User: The target is an actinobacterial-type integration host factor from Coriobacteriia.

Target sequence: LDLLPAVHANLQSGPPRGPTFCPHPQMVPILTKEQRQENLAKGMQIRHQRAEYREQLKKGTLPLEKFFELADEGDQAASGMRVKAMITALPGYAETRAEQLMKKLHIASSRKVKGLGRNQRANLLSTLVRW

Starting minibinder: MKLYKLGKDRYLVSIPHDEDLSINIYSREINGKLYVLSVRADDKKDPPYTFNVGPGTPVDEMIEDIREVFN

In silico complex, binder last:
Amino acid sequence: LDLLPAVHANLQSGPPRGPTFCPHPQMVPILTKEQRQENLAKGMQIRHQRAEYREQLKKGTLPLEKFFELADEGDQAASGMRVKAMITALPGYAETRAEQLMKKLHIASSRKVKGLGRNQRANLLSTLVRW
Amino acid sequence: MKLYKLGKDRYLVSIPHDEDLSINIYSREINGKLYVLSVRADDKKDPPYTFNVGPGTPVDEMIEDIREVFN
């Protein structure tokens, strides 16, 4: 195993410079493989949970009020869902209708559930949920 | 899987996962080798999501990580 294959006398005052003799990459990972893989899995799990919530909202097995409670309790799949995606999961709301409702209620098109104000939630509930 | 040059030393490795989702590895080239800057899920139905994987992993190793976890 050759440790110093390209050292020349003209450059003896310091280690050779160049990509062949760099003992360390200029970037070093800050996470272990296990940490990276755990975090990749968490990200995919969040996406799968959002898809499940959207299906439950569509079927009516998850009431919208309960969905907001899940978001308030710190569920990242619920709190990080786009409001438009939440609305379009419900029967009768295609994307255009959801956009029109959001515009009427002054909710930005990219708004996430966690960013809804109290009045915006109340208005969404009164419009989307029959009591 | 596709490789795109974004700038002088910047590359995007795009891994299609399904019809709706791509896993996008933003990277920097150092001495001929690609290193991760960030990894993002880009989805038609959800907001983009940046995985908490930190920078610095060689891109080849990150591809293996993604394959092992998502399959």

All structures and outcomes here are computed predictions, with nothing measured in a lab. What do the binder mutations H17Y and F70L do?

Reply: They are predicted to be harmless but bring no gain, so the starting design remains the incumbent. In a binder loop, Y17 rests against target M44, which histidine only grazes. On the binder's helix, the smaller L70 keeps target M44 but loses L40, so the changes may offset each other.

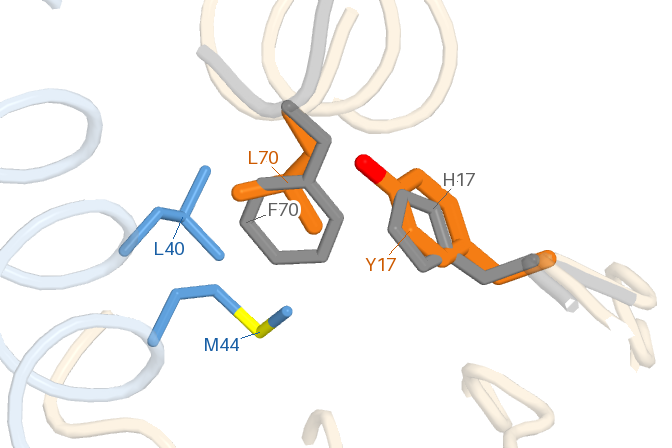
F70L and H17Y are shown with old side chains in gray, new ones in orange, and target L40 and M44 in blue. Throughout, dashed lines are the polar contacts of just the one model drawn; the text follows the consensus of the predictions, so the two can differ.

User: What about G54S with F70N?

Reply: This pair also comes out harmless, and the incumbent stays. The loop serine hydrogen-bonds to the backbone of target P29 and L31, while polar N70 gives up most of phenylalanine's hydrophobic contact with target L40 and M44. The binder also shifts position.

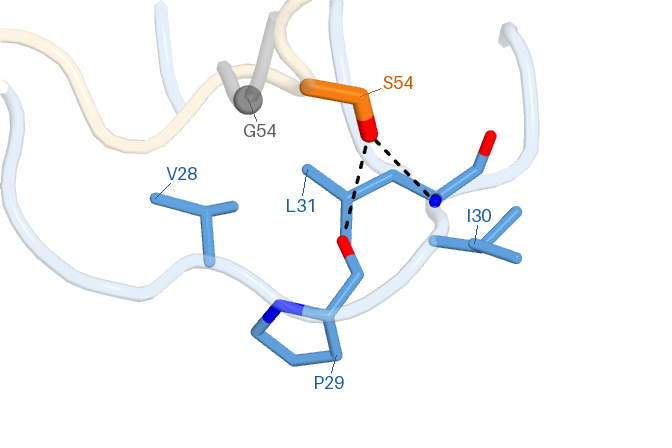
G54S appears beside target V28, P29, I30 and L31, with the old binder overlaid on the new pose.

User: And T57Y with V69I?

Reply: The predicted effect is neutral, so neither is kept. In a shifted pose, loop residue Y57 reaches target P29 and L31, trading a hydrogen bond with R36 for one with the L31 backbone. On the helix, I69 meets target Q37, L40 and A41 just as valine does.

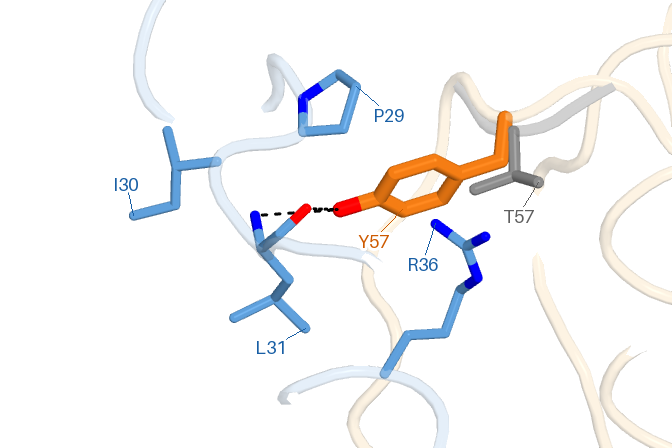
T57Y is shown with target P29, L31 and R36, with the old binder superimposed on the new pose.

User: How do Y35I and F70L fare?

Reply: They are predicted to be harmless, leaving the incumbent in place. Binder position 35, on strand 4, loses target M27, and L70 again loses target L40. As the binder moves, its I30 and L37 also leave M27, suggesting that this target patch is dispensable.

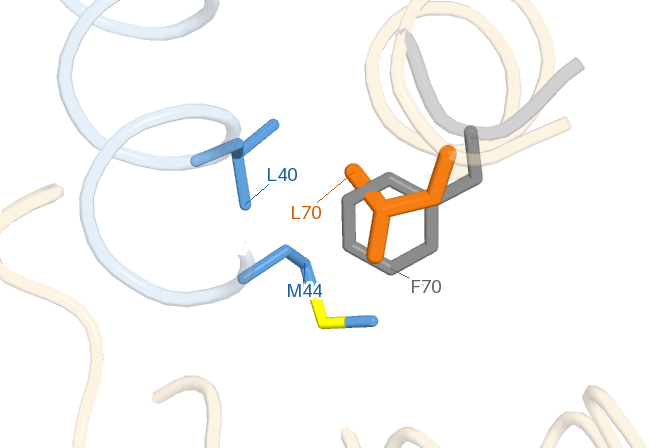
F70L sits near target L40 and M44, with the old binder laid over the new pose.

User: What happens with V36I and E68F?

Reply: Little changes: the design is predicted to be harmless and is not adopted. On the helix, F68 lies against target Q37 but cannot keep glutamate's hydrogen bond to it or the salt bridge to K33. The pose moves, and binder position 36 hardly engages the target with either side chain.

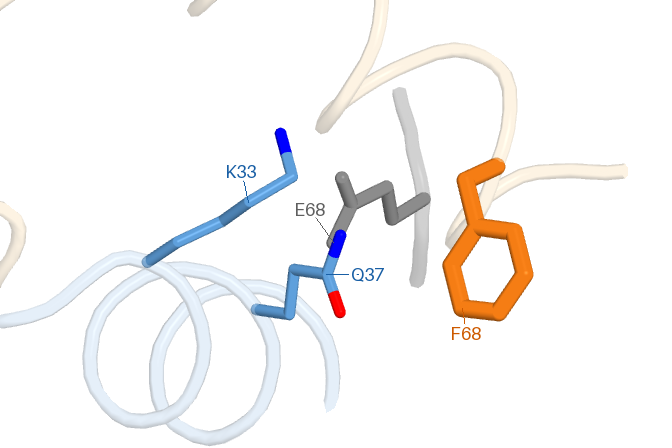
E68F is drawn with target K33 and Q37.

User: What about A41F and D65E?

Reply: These mutations are predicted to be helpful, and the design becomes the incumbent. Where alanine on strand 4 only brushes target R47, F41 covers L40, G43 and M44, a nonpolar stretch of target helix where glycine plausibly leaves room for a ring. Binder E65 keeps the salt bridge to target R36, but loses the one to K33 and the hydrogen bond to Q37.

The binder also resettles, bringing K2, L3 and Y4 of its first strand against target Q12, with a backbone hydrogen bond from L3. The phenylalanine is a tempting explanation, but neither mutation is tested alone.

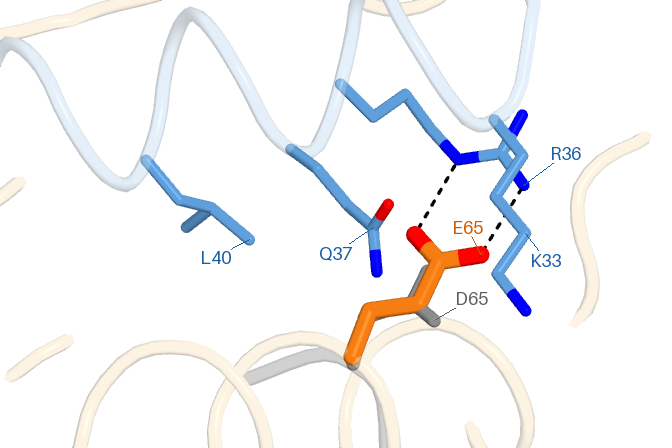
D65E is shown with target K33, R36, Q37 and L40, with the old binder overlaid on the new pose.

User: On that incumbent, what do D20V and E68L do?

Reply: They are harmless in the prediction, and neither carries forward. Binder loop position 20 loses its backbone hydrogen bond to target R17, and L68 loses target Q37. The binder shifts away from target Q12, though its M62 and V69 gain L40 and M44, which may compensate.

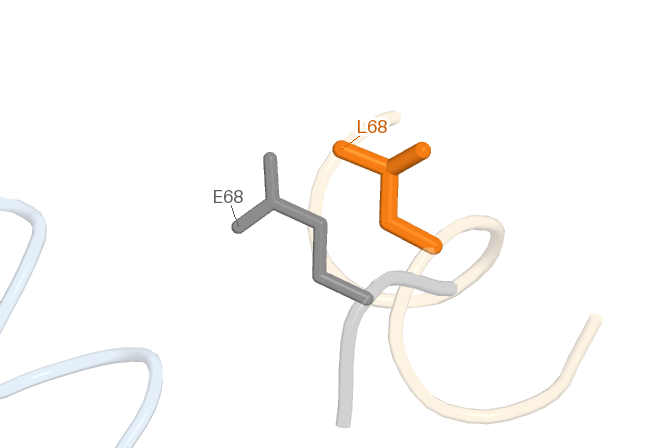
E68L is shown with the old binder laid over the new pose and no target residue near enough to draw.

User: And P47Q with Y49F?

Reply: This pair is predicted to be very harmful and is dropped. Binder Q47 keeps target R82 but loses K112, and replacing proline may loosen the loop. On strand 5, F49 lacks tyrosine's hydroxyl and no longer hydrogen-bonds to the backbone of target N39, lying instead against G43 and I46. Either mutation could be responsible.

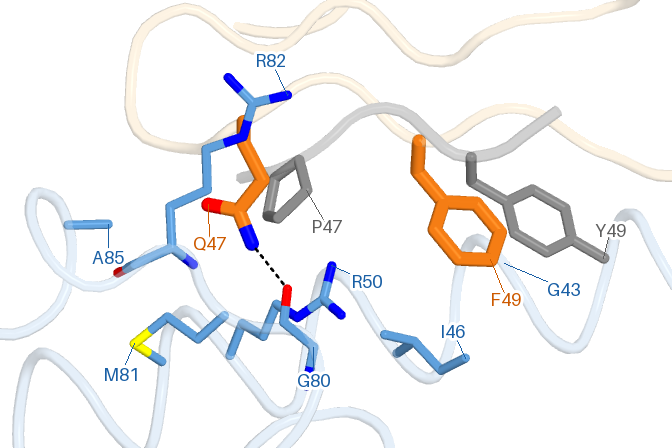
Y49F and P47Q appear among target residues including G43, I46 and R82.

User: How about D46W and V53I?

Reply: The prediction is strongly harmful, so the incumbent stands. In its loop, binder D46 makes a salt bridge to target R54 and a backbone hydrogen bond to R82. Tryptophan spreads across target R47, R50, R54, M81 and A85 but loses both bonds, and bulk is probably a poor substitute for negative charge among arginines. Binder I53 meets target R36 as valine does.

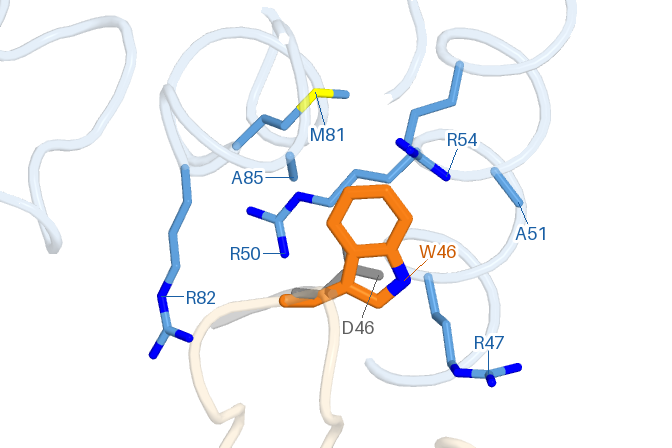
D46W is drawn with target residues including R47, R50, R54 and R82.

User: What do H17Y and D60E do?

Reply: Together they are predicted to be helpful, and both are kept. Binder Y17 again settles against target M44, while the longer E60 on the helix reaches target A6, where aspartate has no lasting contact. Binder M62 also gains target L40. H17Y gives no gain earlier alongside F70L, so its own share is uncertain.

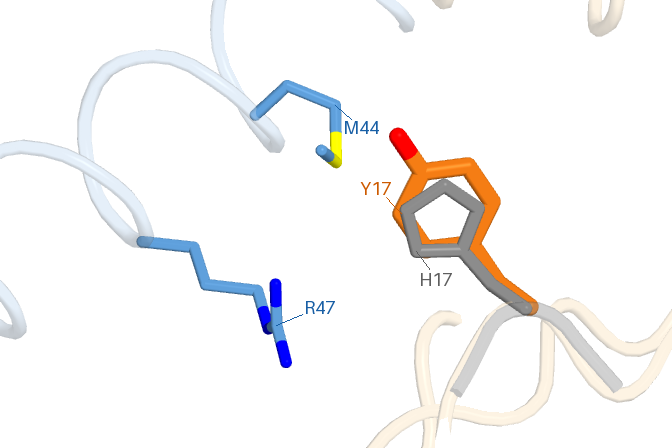
H17Y is shown beside target M44 and R47.

User: What about L3I and L6V?

Reply: These strand 1 mutations come out harmless and are not retained. Binder I3 loses target L4, L11 and the backbone bond to Q12, while V6 leaves target T20 and C22. New contacts from binder L12, Y26 and R40 to target F21 may make up the difference.

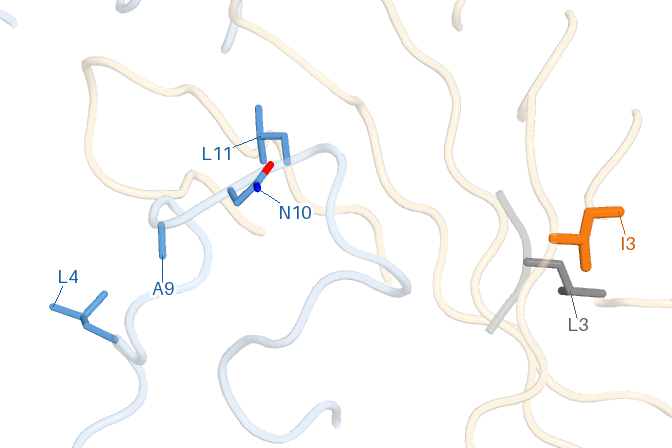
L3I appears with target L4, A9, N10 and L11.

User: And Y17L with F51M?

Reply: They are predicted to be highly harmful and are discarded. Binder L17 loses target M44, although binder L21 picks it up. On strand 5, M51 keeps target L31, N39 and L40 and adds R36. The contacts hardly explain so large a drop, though a rigid ring may fit better than flexible methionine.

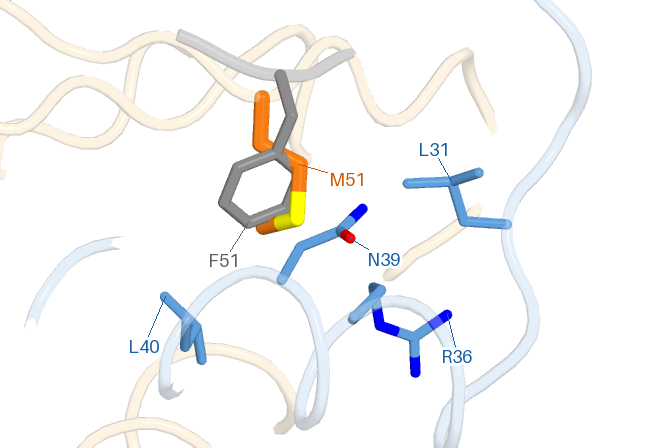
F51M is shown among target L31, R36, N39 and L40.

User: How do P55L and E65D fare?

Reply: A large harmful effect is predicted, so the incumbent holds. Binder D65 regains the salt bridge to target K33 and the hydrogen bond to Q37, while loop position 55 only skims the target either way. Elsewhere, binder F41 loses target L40 and binder Y49 loses target N39. Removing proline may alter the loop, but the local contacts give no clear cause.

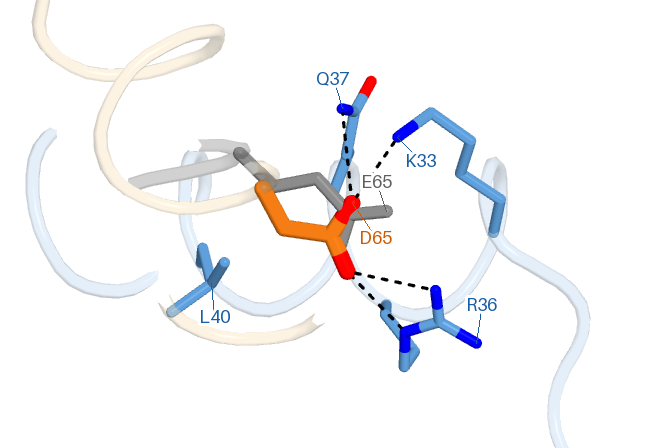
E65D is drawn with target K33, R36, Q37 and L40.

User: What happens with L12M and D43K?

Reply: These are predicted to be very harmful, and neither is kept. On strand 2, M12 moves from target P16 to P15. On strand 4, K43 reverses the charge and breaks the salt bridge to target R47, which also loses its bridge to binder D18. That arginine probably favors acidic neighbors.

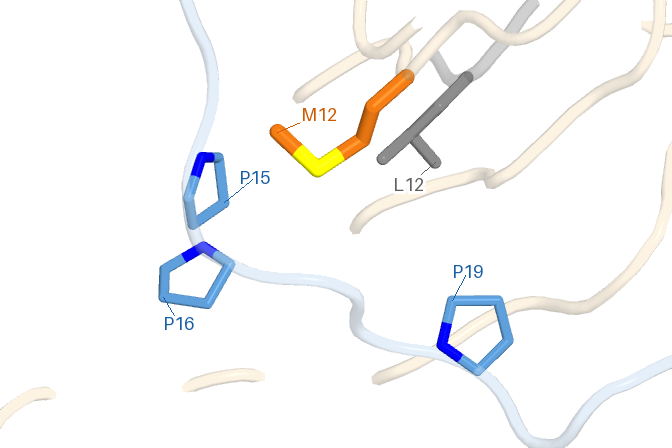
L12M appears beside target P15, P16 and P19.

User: What about K45I and E65D?

Reply: This combination is predicted to be helpful and becomes the incumbent. Binder K45 lies against target R54, whereas I45 sits lightly near R54, R82 and A85, plausibly relieving repulsion between positive charges. Binder D65 forms salt bridges with target K33 and R36 and a hydrogen bond with Q37. Since E65D also appears in a harmful pair, those bonds alone do not guarantee a gain.

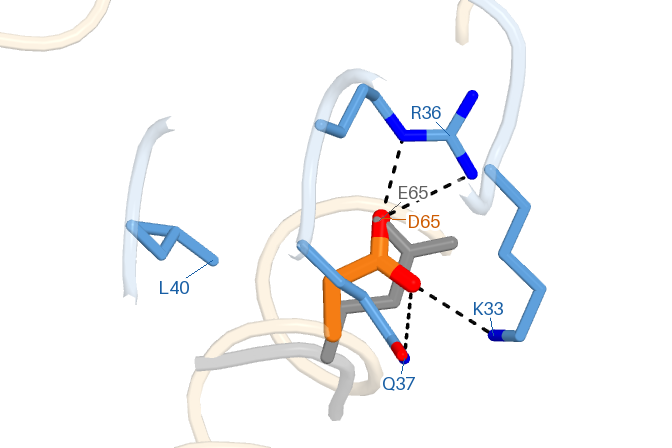
E65D is shown facing target K33, R36, Q37 and L40.

User: And T57W with E60L?

Reply: They come out severely harmful in the prediction and are set aside. Binder W57 contacts target R36 as threonine does, and L60 reaches target L1 and L3, where E60 now has no stable partner. However, binder V53 loses its backbone bond to target L31, and binder E61 its salt bridge to target R36. The bulkier loop residue may disturb its neighbors.

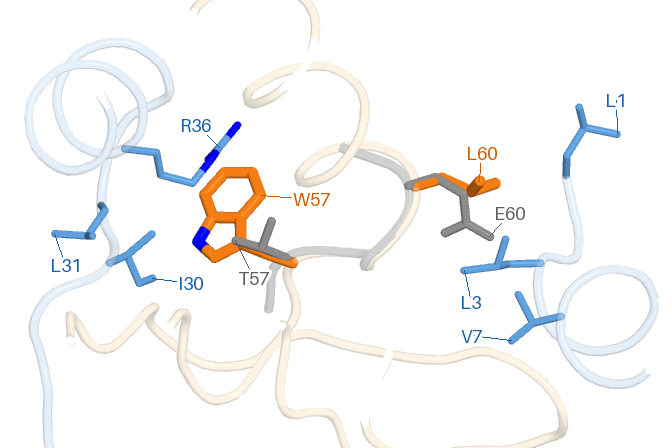
E60L and T57W appear with target residues including L1, L3, L31 and R36.

User: What do Y4M and D43Q do?

Reply: The pair is predicted to be strongly harmful, leaving the incumbent unchanged. Binder Y4 lies along target Q12, G14, P15 and P16, but M4 holds none of them, and binder K2 and L3 also detach as the pose changes. Neutral Q43 makes only a hydrogen bond to target R47 in place of the salt bridge. Both losses may matter.

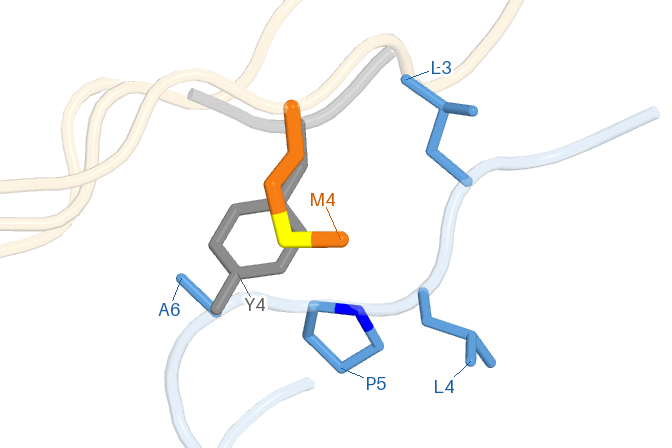
Y4M is shown near target L3, L4, P5 and A6, with the old binder overlaid on the new pose.

User: How about L3K and S27V?

Reply: This is another very harmful pair by prediction, and it is dropped. Charged K3 loses leucine's hydrophobic contact with target L11 and the backbone bond to Q12. The binder shifts, its K2 and Y4 leaving target Q12 while its I30 meets target P25, Q26 and M27. On strand 3, V27 loses only a faint contact with target C22.

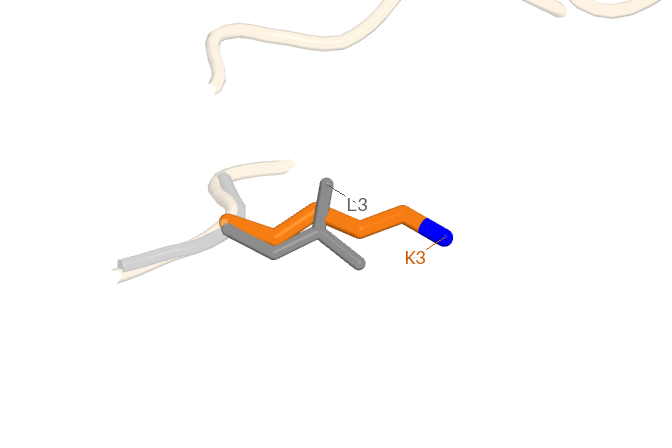
L3K is shown with the old binder superimposed on the new pose and no target residue within drawing range.

User: And S22Y with I45K?

Reply: They are predicted to be markedly harmful, so the incumbent stays. On strand 3, Y22 touches target R17 as serine does. Binder K45 puts a positive charge back beside target R54, which fits the repulsion idea, although the larger Y22 could contribute, since binder D42 loses target R17.

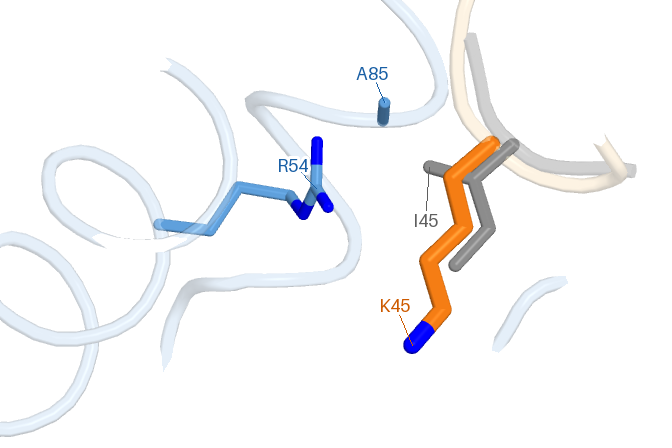
I45K is drawn with target R54 and A85.

User: Which design is best overall, and what does this target want from a binder?

Reply: The best design carries H17Y, A41F, K45I and D60E, with position 65 back to aspartate. It is predicted to be far better than the start, with a confidently modelled interface.

Final sequence: MKLYKLGKDRYLVSIPYDEDLSINIYSREINGKLYVLSVRFDDKIDPPYTFNVGPGTPVEEMIEDIREVFN

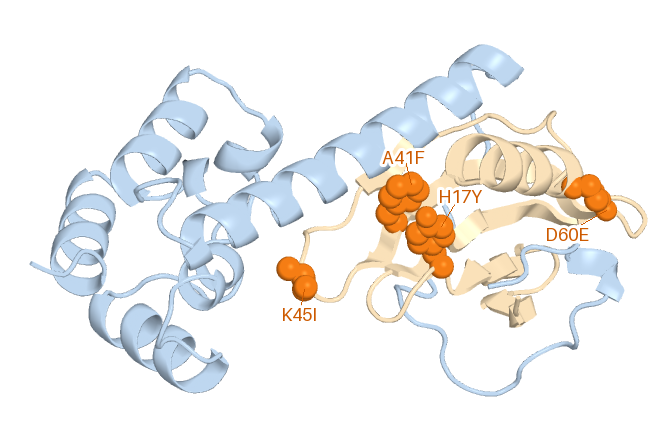
The whole final complex shows the target in pale blue and the binder in pale orange, with side chains that differ from the start as orange spheres.

The predictions favor hydrophobic cover for the target helix around L40, G43 and M44, supplied by binder aromatics Y17, F41, Y49 and F51 along with M62, I66 and V69. Around this patch they favor acidic side chains: binder D18 and D43 for target R47, binder D46 near target R50 and R54, and binder E61 and D65 for target R36, with D65 also reaching K33. They also favor a nonpolar residue at binder position 3 and tyrosine at 4, along the target loop from L11 to P16.

Because the mutations come in pairs, each preference is an inference. Binder positions 35, 68 and 70 appear tolerant. The predictions lean against lysine at binder positions 3, 43 and 45, against losing the prolines at 47 and 55 or the hydroxyl of Y49, and against extra bulk that costs salt bridges to the target's arginines.